A phenylalanine on a loop, with a tyrosine and an arginine on nearby helices, marked the site on the target, a DUF3990 domain-containing protein from the FCB group. All structures and binding effects described here were predicted by computer, and none was measured at the bench.

Target sequence: MMLYHGTNVDFQQIDIRKSNPYKDFGQGFYLTDIFAQAENMAAKKARIFGGNPIVQKYQFDEAYLSAPFLHVLLFEKPDKEWAEFIYRNRTRSIPAFSHHYDIVIGPIADDGVAYLLSRYEEGLCTLEELAKELEYKQLNRQFFFGTLRSINLLDRI

Starting minibinder, 94 residues: QVIKENTGVDEDKVLEKLKELWKEYSKEVKKETGKKYKMLEANIVIAKKVKGLIFIEYKLKLEKSDGKITTGTADLAIDKEGKITAFFVIEPDN

Predicted starting complex, target first:
């Protein structure tokens, strides 16, 4: 399958140690299977941080999602488990929350999800109430690669 | 044998390739850590075919430079053409 990364810098080496540890799925490399979404991200990064919008393309063999030696976490929809996972990763604890999944695939948290998470964080709703609000959301997927061995499964085109 | 029945892959050819990869891996480990591991045995504990990839996990019997025996794990992925597409080692505990 083809995966895309929108950026403002055409790097040749992926270095996940420099990424923000408080993102949806934690510190790692984030890809989308939607080219237009990567284009939008590239334009945003170029506008904020300078440089030129660039979409990097990666080939990935989906068979690796079933590899017995990889730790893979799949969220089919924005449910309770997904919401709890992104909340934990986004929480600015010290040290940052860390998990040992090589690959995580699941919905992207949009601004509406961010609002619902802030209400949950403030104690204004329960996790069950949050999950009920989420079941009607239609969100695009993101592909997270969190380890050196998972990054090595990506072939840049 | 079990690999051939489950995956169609020749165990002897895969083992030869593992030994070659292990030589390169062992050189890098010695450079980084000073540790040297001699592979004494390699026994398959997982063999699985998924969508044209074959995944193999070996349990390794290793000799340290002081003669003590330890165990390790080597993971391989093999494509339809017999090419190694992934190789990972889980280092032995102290």
């Amino acid at each position: 399958m083809m995966l895309y990364h929108g950026t403002n810098v055409d790097f040749q080496q992926i270095d996940i140690r420099k990424s923000n540890p408080y993102k949806d799925f934690g510190q790692g490399f984030y890809l989308t299977d939607i080219f237009a979404q990567a284009e939008n991200m590239a334009a945003k990064k170029a506008r904020i941080f300078g440089g030129n919008p660039i979409v990097q393309k990666y080939q990935f063999d989906e068979a690796y999602l079933s590899a017995p030696f990889l730790h893979v976490l799949l969220f089919e929809k924005p449910d309770k488990e997904w919401a709890e996972f992104i909340y934990r990763n986004r929480t600015r604890s010290i040290p940052a929350f860390s998990h040992h999944y090589d690959i995580v695939i699941g919905p992207i948290a949009d601004d509406g999800v961010a609002y619902l998470l802030s209400r949950y964080e403030e104690g204004l709703c329960t996790l069950e109430e949050l999950a009920k609000e989420l079941e009607y959301k239609q969100l695009n997927r993101q592909f997270f690669f969190g380890t050196l061995r998972s990054i090595n499964l990506l072939d840049r085109i | 044998q079990v690999i051939k029945e489950n995956t169609g892959v020749d165990e002897d050819k895969v083992l030869e390739k593992l030994k070659e990869l292990w030589k390169e891996y062992s050189k890098e480990v010695k450079k980084e850590t000073g540790k040297k591991y001699k592979m004494l045995e390699a026994n398959i504990v997982i063999a699985k075919k998924v969508k044209g990839l074959i995944f193999i996990e070996y349990k390794l019997k290793l000799e340290k430079s002081d003669g003590k025996i330890t165990t390790g794990t080597a993971d391989l992925a093999i494509d339809k053409e017999g090419k190694i597409t992934a190789f990972f080692v889980i280092e032995p505990d102290n």

The binder met the target with four strands. Its F55, on the second strand, lay against target A63, Y64, A67, P68 and F69, while binder I46 touched P68 and binder F88 reached F69 and R149. In each round, a script made one or more replacements in the best binder so far, called the incumbent.

## Round 1: V29->L/L53->I/D75->L

Binder V29, in the second helix, had no lasting contact with the target. L53, on the second strand, rested against target D61, A63 and Y64, and D75, on the third, touched target F69. Making the replacements V29->L/L53->I/D75->L brought a large predicted loss. The variant could not be placed reliably on the target, and this round alone could not apportion the blame.

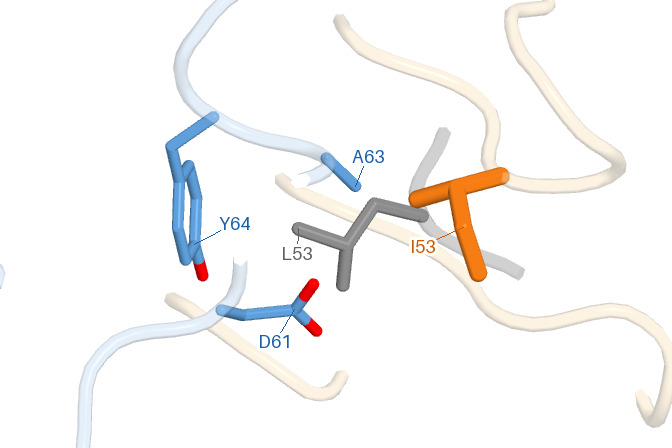
Binder L53->I beside target D61, A63 and Y64, with the old side chain in gray, the new one in orange and target residues in blue. In every panel, a dashed line is a polar contact in that particular model; the description keeps to bonds found in a majority of the models.

## Round 2: L53->I

L53->I was next made alone, changing the shape but not the size of the side chain against target D61, A63 and Y64. It was predicted to be severely damaging, and no dependable binding mode emerged. Isoleucine branches closer to the backbone than leucine and may have fitted poorly among the starting design's side chains. This replacement could have been enough to cause the first round's loss.

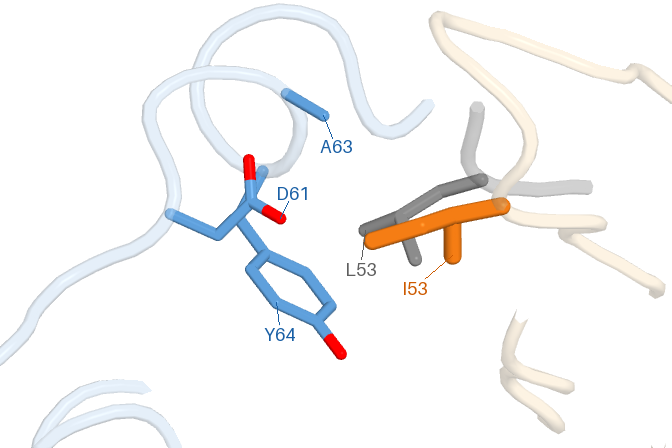
Binder L53->I with target D61, A63 and Y64.

## Round 3: T85->M

T85->M removed a fourth-strand threonine that hydrogen-bonded to target Y64. The result was a predicted loss. Methionine only grazed Y64, and binder A77, F55 and F88 each gave up a contact. New interactions appeared, including a salt bridge from binder D75 to target R149, but they apparently did not make up for the missing hydrogen bond and packing.

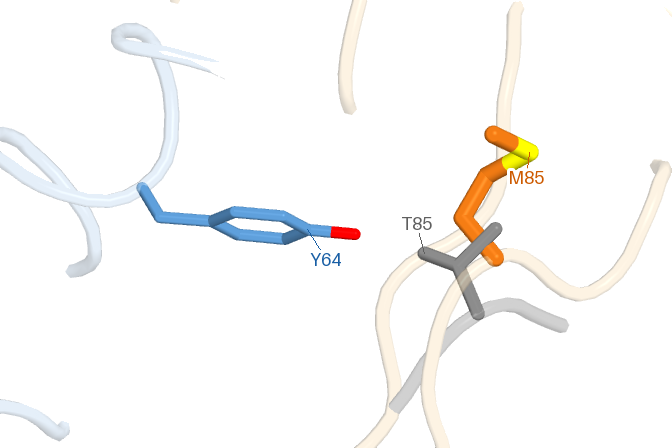
Binder T85->M next to target Y64.

## Round 4: F87->R

Binder F87, also on the fourth strand, made no consistent contact with the target. F87->R exchanged its aromatic ring for a long, positively charged side chain, and a large predicted loss followed. The bound arrangement became uncertain, so the contacts offered no explanation.

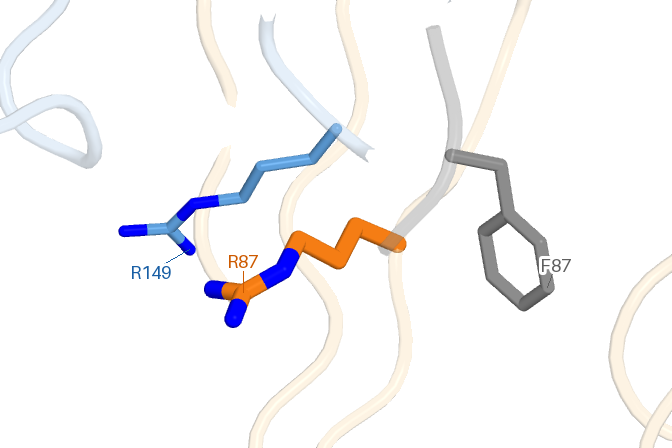
Binder F87->R near target R149, with the variant laid onto the incumbent's pose.

## Round 5: V50->L/L53->V/D75->S

V50->L/L53->V/D75->S enlarged a first-strand valine that touched target A63 and S66, shortened the leucine against D61, A63 and Y64, and removed the charge beside F69. The combination was predicted to be strongly damaging and gave no trustworthy complex. Reshaping both side chains around target A63 may have spoiled the fit, although no replacement was isolated.

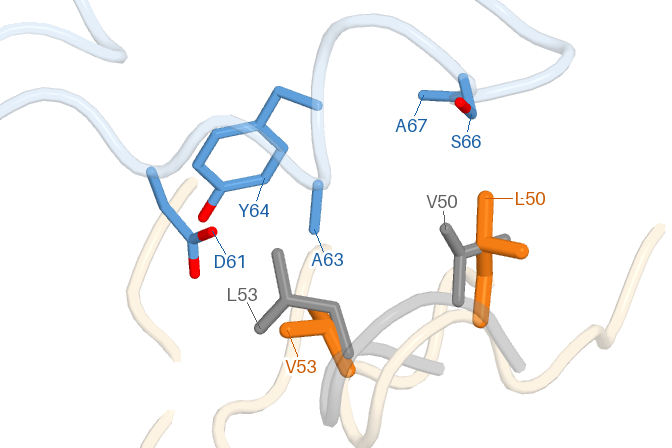
Binder L53->V and V50->L with target D61, A63, Y64, S66 and A67.

## Round 6: A77->N

On the third strand, binder A77 sat against target Y64. A77->N put a polar amide in its place and caused a large predicted loss, leaving the binder without a well-defined position. Asparagine may have brought polar atoms up to the ring while being too short to reach a suitable partner.

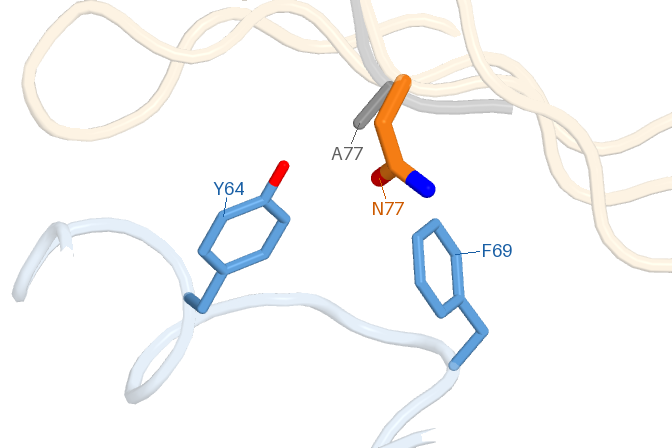
Binder A77->N near target Y64 and F69, with the variant superimposed on the incumbent's pose.

## Round 7: L53->Y/D75->F/T85->S

L53->Y/D75->F/T85->S placed aromatic rings at the positions facing target D61, A63, Y64 and F69, and trimmed the threonine that bonded to Y64. Together they were predicted to be damaging. The model of the complex was too doubtful to show why, and the starting design remained the incumbent.

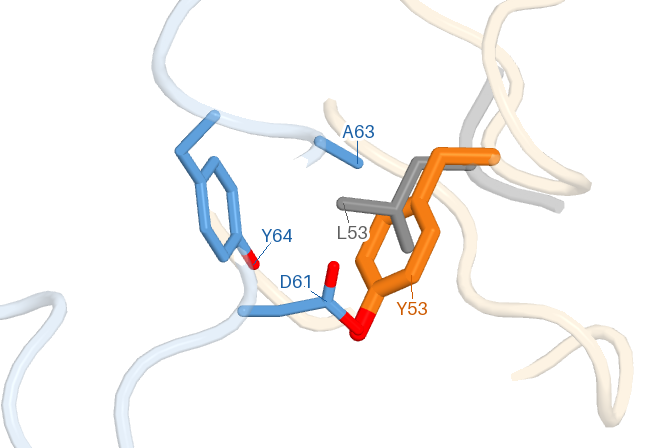
Binder L53->Y beside target D61, A63 and Y64.

## Round 8: L53->I/A77->K/F87->R

L53->I/A77->K/F87->R joined two earlier replacements with a lysine at position 77. Binder L53 had touched target D61, A63 and Y64, A77 had touched Y64, and F87 had no regular partner. The set gave a predicted gain and became the incumbent.

The binder shifted on the target. Its K77 lay against Y64 and formed a salt bridge with D61, while I53 only brushed A63. Binder R87 hydrogen-bonded to the backbone of target N152, leaned on L153 and paired with D155. Binder I46 and E57 picked up target F69, and K48 reached P68, although the hydrogen bond from T85 was among the contacts lost.

Lysine and arginine probably suited these sites because each can lay a hydrocarbon stem on a nonpolar surface and carry a positive tip to an aspartate. L53->I and F87->R had each been a large predicted loss alone, so their effects evidently depended on context. Since A77->K was never tested separately, the credit belonged to the set.

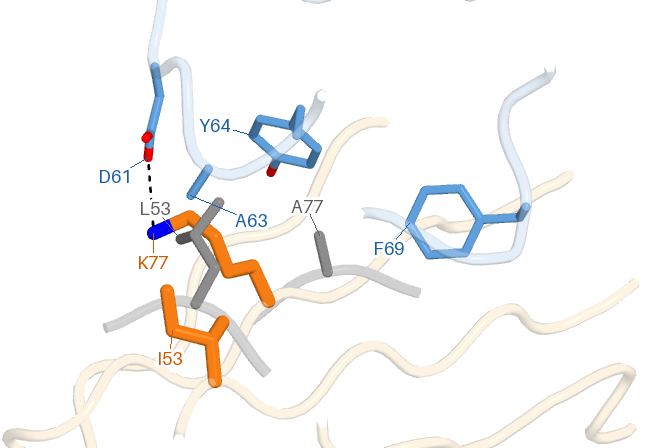
Binder A77->K and L53->I with target D61, A63, Y64 and F69.

## Round 9: K51->I/K77->E/R87->P

K51->I/K77->E/R87->P changed a loop lysine that skimmed target S66, along with the residues paired to target D61 and D155. The predicted loss was large, and no reliable complex remained. Glutamate would be expected to repel D61, and proline both lacks arginine's charge and tends to disrupt strands. Either could have contributed.

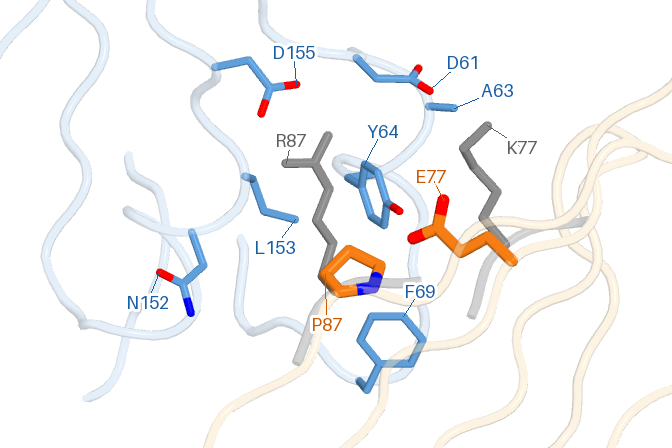
Binder R87->P and K77->E, laid onto the incumbent's pose, near target residues including D61, Y64, N152, L153 and D155.

## Round 10: E57->Y

Binder E57, on the second strand, touched target F69 and formed a salt bridge with R149. E57->Y was predicted to be highly damaging. Tyrosine still lay against both residues but could not pair with the arginine's charge. The contacts alone did not establish why the loss was so large.

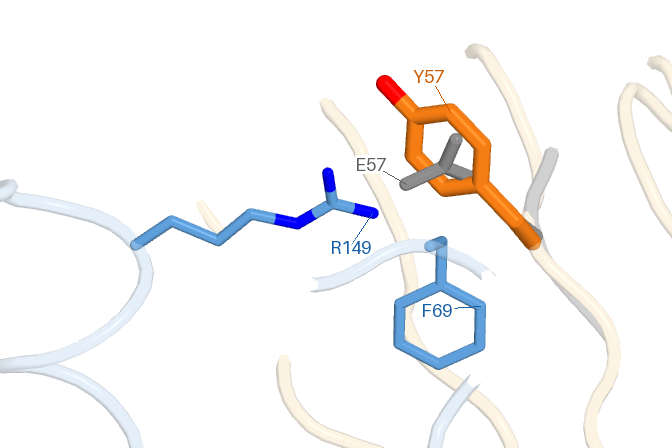
Binder E57->Y with target F69 and R149.

## Round 11: T73->Y

T73->Y enlarged a third-strand residue that made only glancing contact with target R149. A predicted loss resulted. The binder adopted a different pose, with its tyrosine against target H100, suggesting that the ring favored another placement over reinforcing the existing one.

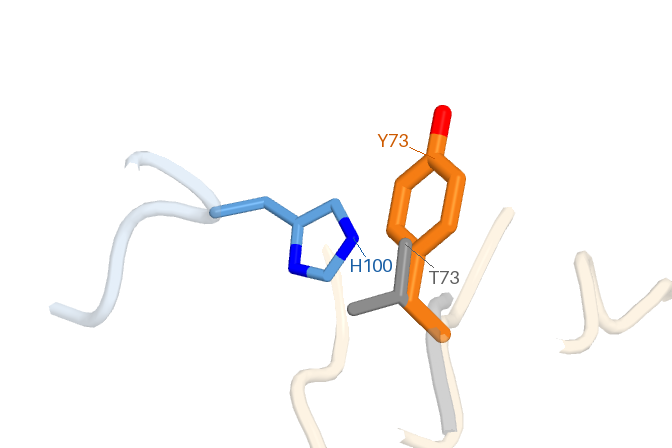
Binder T73->Y beside target H100, with the incumbent laid onto the variant's pose.

## Round 12: E57->W

E57->W returned to the glutamate that touched target F69 and paired with R149. The replacement was predicted to be tolerated, with no clear change, and the incumbent was kept. Like tyrosine, tryptophan contacted both residues without a salt bridge, so losing that bridge could not by itself explain round 10. The broader ring may have compensated better through packing.

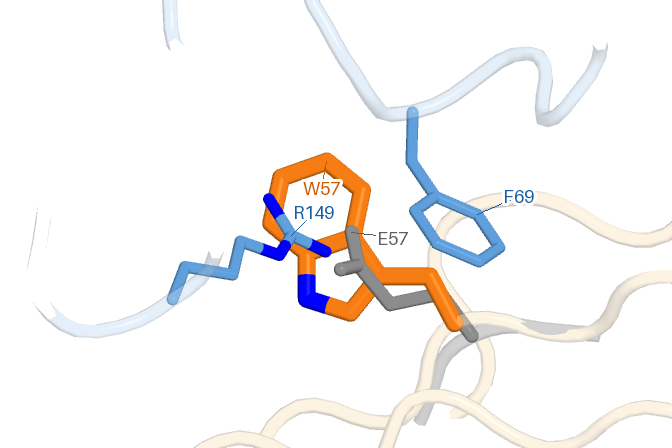
Binder E57->W with target F69 and R149.

## Round 13: F55->N

In the incumbent, F55 spanned target A63, Y64, S66, A67, P68 and F69. F55->N produced a large predicted loss, and the binder could no longer be positioned with confidence. A small polar amide was probably a poor substitute for a ring covering this mostly nonpolar patch.

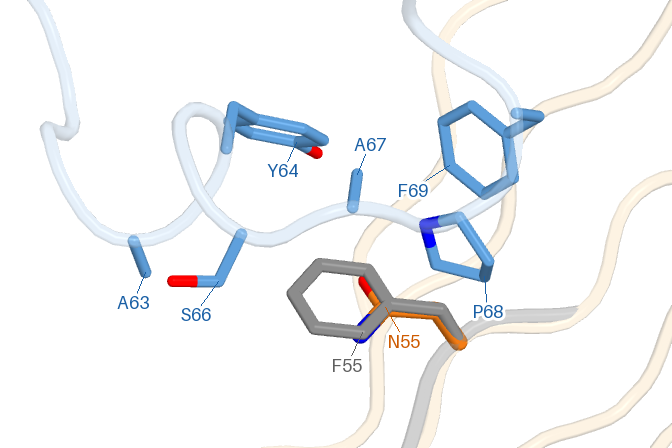
Binder F55->N, laid onto the incumbent's pose, among target A63, Y64, S66, A67, P68 and F69.

## Round 14: Y25->L

Y25->L altered the binder's second helix at a position with no persistent target contact. It was predicted to be damaging. Leucine made no such contact either, so the interface did not explain the result. The tyrosine may have helped support the binder's own fold.

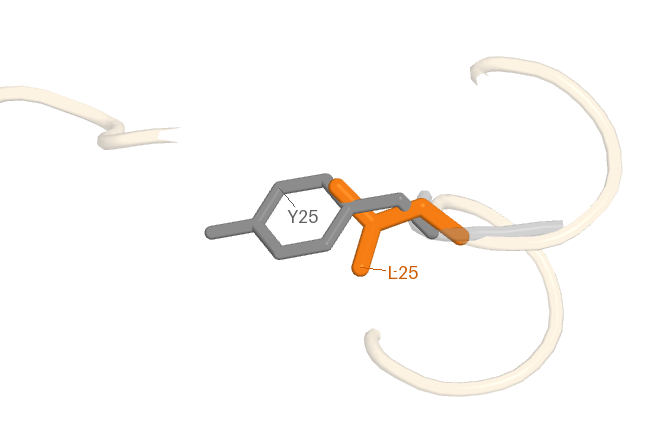
Binder Y25->L, with no target residue close enough to be drawn.

## Round 15: K48->V

Binder K48, on the first strand, rested on target P68. K48->V was predicted to be roughly neutral and was not carried forward. Valine touched target F69 in a different pose, so the similar outcome did not mean that the two side chains did the same job.

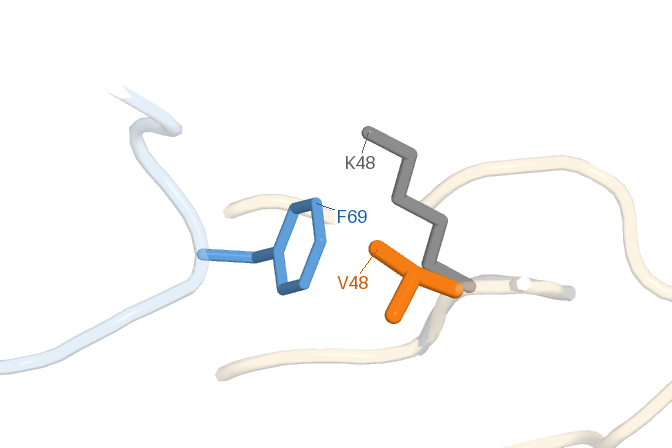
Binder K48->V near target F69, with the incumbent laid onto the variant's pose.

## Round 16: I46->V/E57->W/R87->E

I46->V/E57->W/R87->E shortened a first-strand contact with target P68 and F69, repeated the tryptophan facing F69 and R149, and reversed the charge beside N152, L153 and D155. A large predicted loss came with an unresolved binding mode. Because E57->W alone had been tolerated, repulsion between binder E87 and target D155 was a plausible cause, though a role for I46->V could not be excluded.

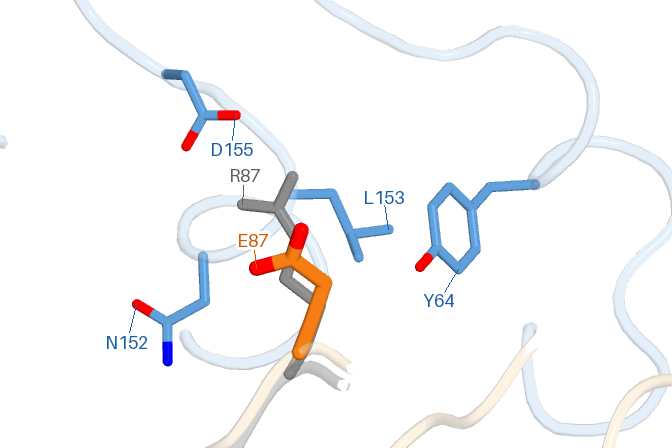
Binder R87->E with target Y64, N152, L153 and D155.

## Round 17: D75->L

Binder D75 lay against target F69 and, in the incumbent, formed a salt bridge with R149. D75->L was predicted to be strongly advantageous, and the variant became the incumbent. Leucine packed against both target residues. Binder V89 gained contact with R149 and binder P92 with L148, while I46 let go of F69.

The ring of F69 and the hydrocarbon stem of R149 probably suited a nonpolar neighbor, especially as binder E57 still paired with the arginine's charge. The same replacement had been part of the predicted loss in round 1, where its companions or the different background may have hidden its value.

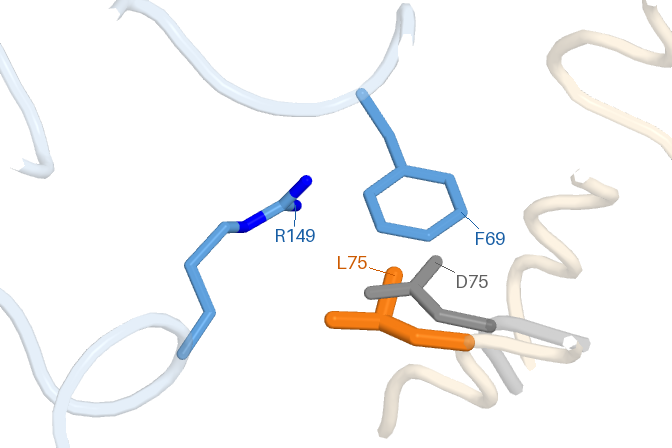
Binder D75->L with target F69 and R149.

## Round 18: K77->I

K77->I put a nonpolar side chain in place of the lysine that touched target Y64 and paired with D61. This gave a large predicted loss. Isoleucine kept the Y64 contact, but the salt bridge disappeared, as did contacts from binder F55 to Y64 and P92 to L148, and the backbone hydrogen bond from F88 to target N152. This position appeared to need lysine's reach and charge as well as its packing.

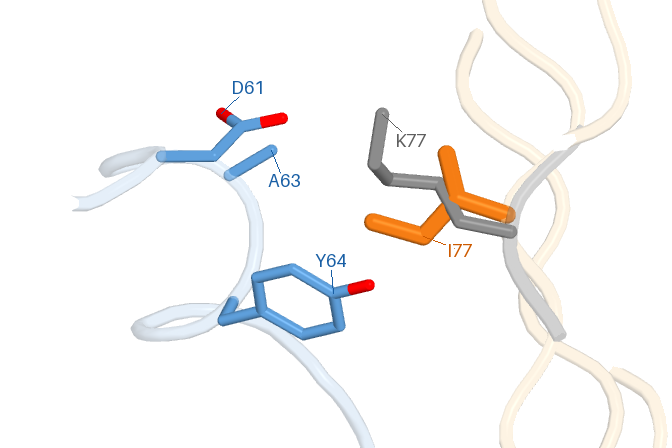
Binder K77->I beside target D61, A63 and Y64.

## What the predictions favored

The best design was the incumbent from round 17. It carried L53->I/D75->L/A77->K/F87->R and showed a large predicted gain over the start, with a confidently modelled interface.

Final sequence: QVIKENTGVDEDKVLEKLKELWKEYSKEVKKETGKKYKMLEANIVIAKKVKGIIFIEYKLKLEKSDGKITTGTALLKIDKEGKITARFVIEPDN

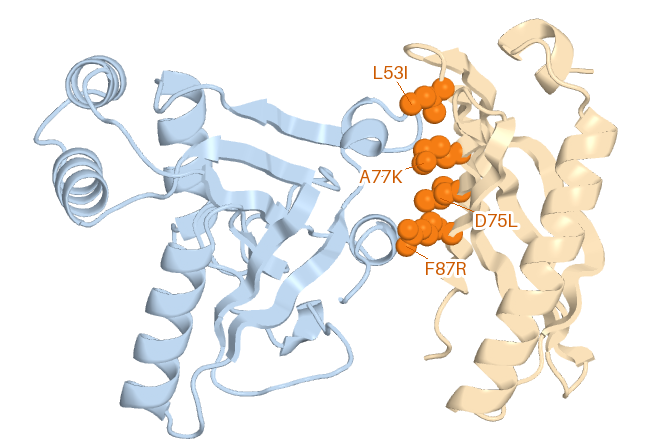
The final complex, with the target in pale blue, the binder in pale orange and the side chains that differ from the start as orange spheres.

The predictions favored a nonpolar center around target F69, with an aromatic ring at binder position 55 and leucine at 75. Binder I46 and K48 covered target P68. On the other side, binder V89 and P92 met target L148, and F88 made a backbone hydrogen bond to N152. Binder position 57, facing F69 and R149, accepted glutamate or tryptophan but not tyrosine.

Around that center, the favored side chains were long and positive: binder K77 for target D61 and binder R87 for target D155, introduced together with I53. Exchanging a salt bridge for nonpolar packing was a predicted gain at position 75 but a predicted loss at 77, so each charge had to be judged by its surroundings. The models argued against a small polar residue at 55, asparagine or isoleucine at 77, tyrosine at 73, leucine at 25, and combinations that put glutamate opposite either target aspartate or proline at 87.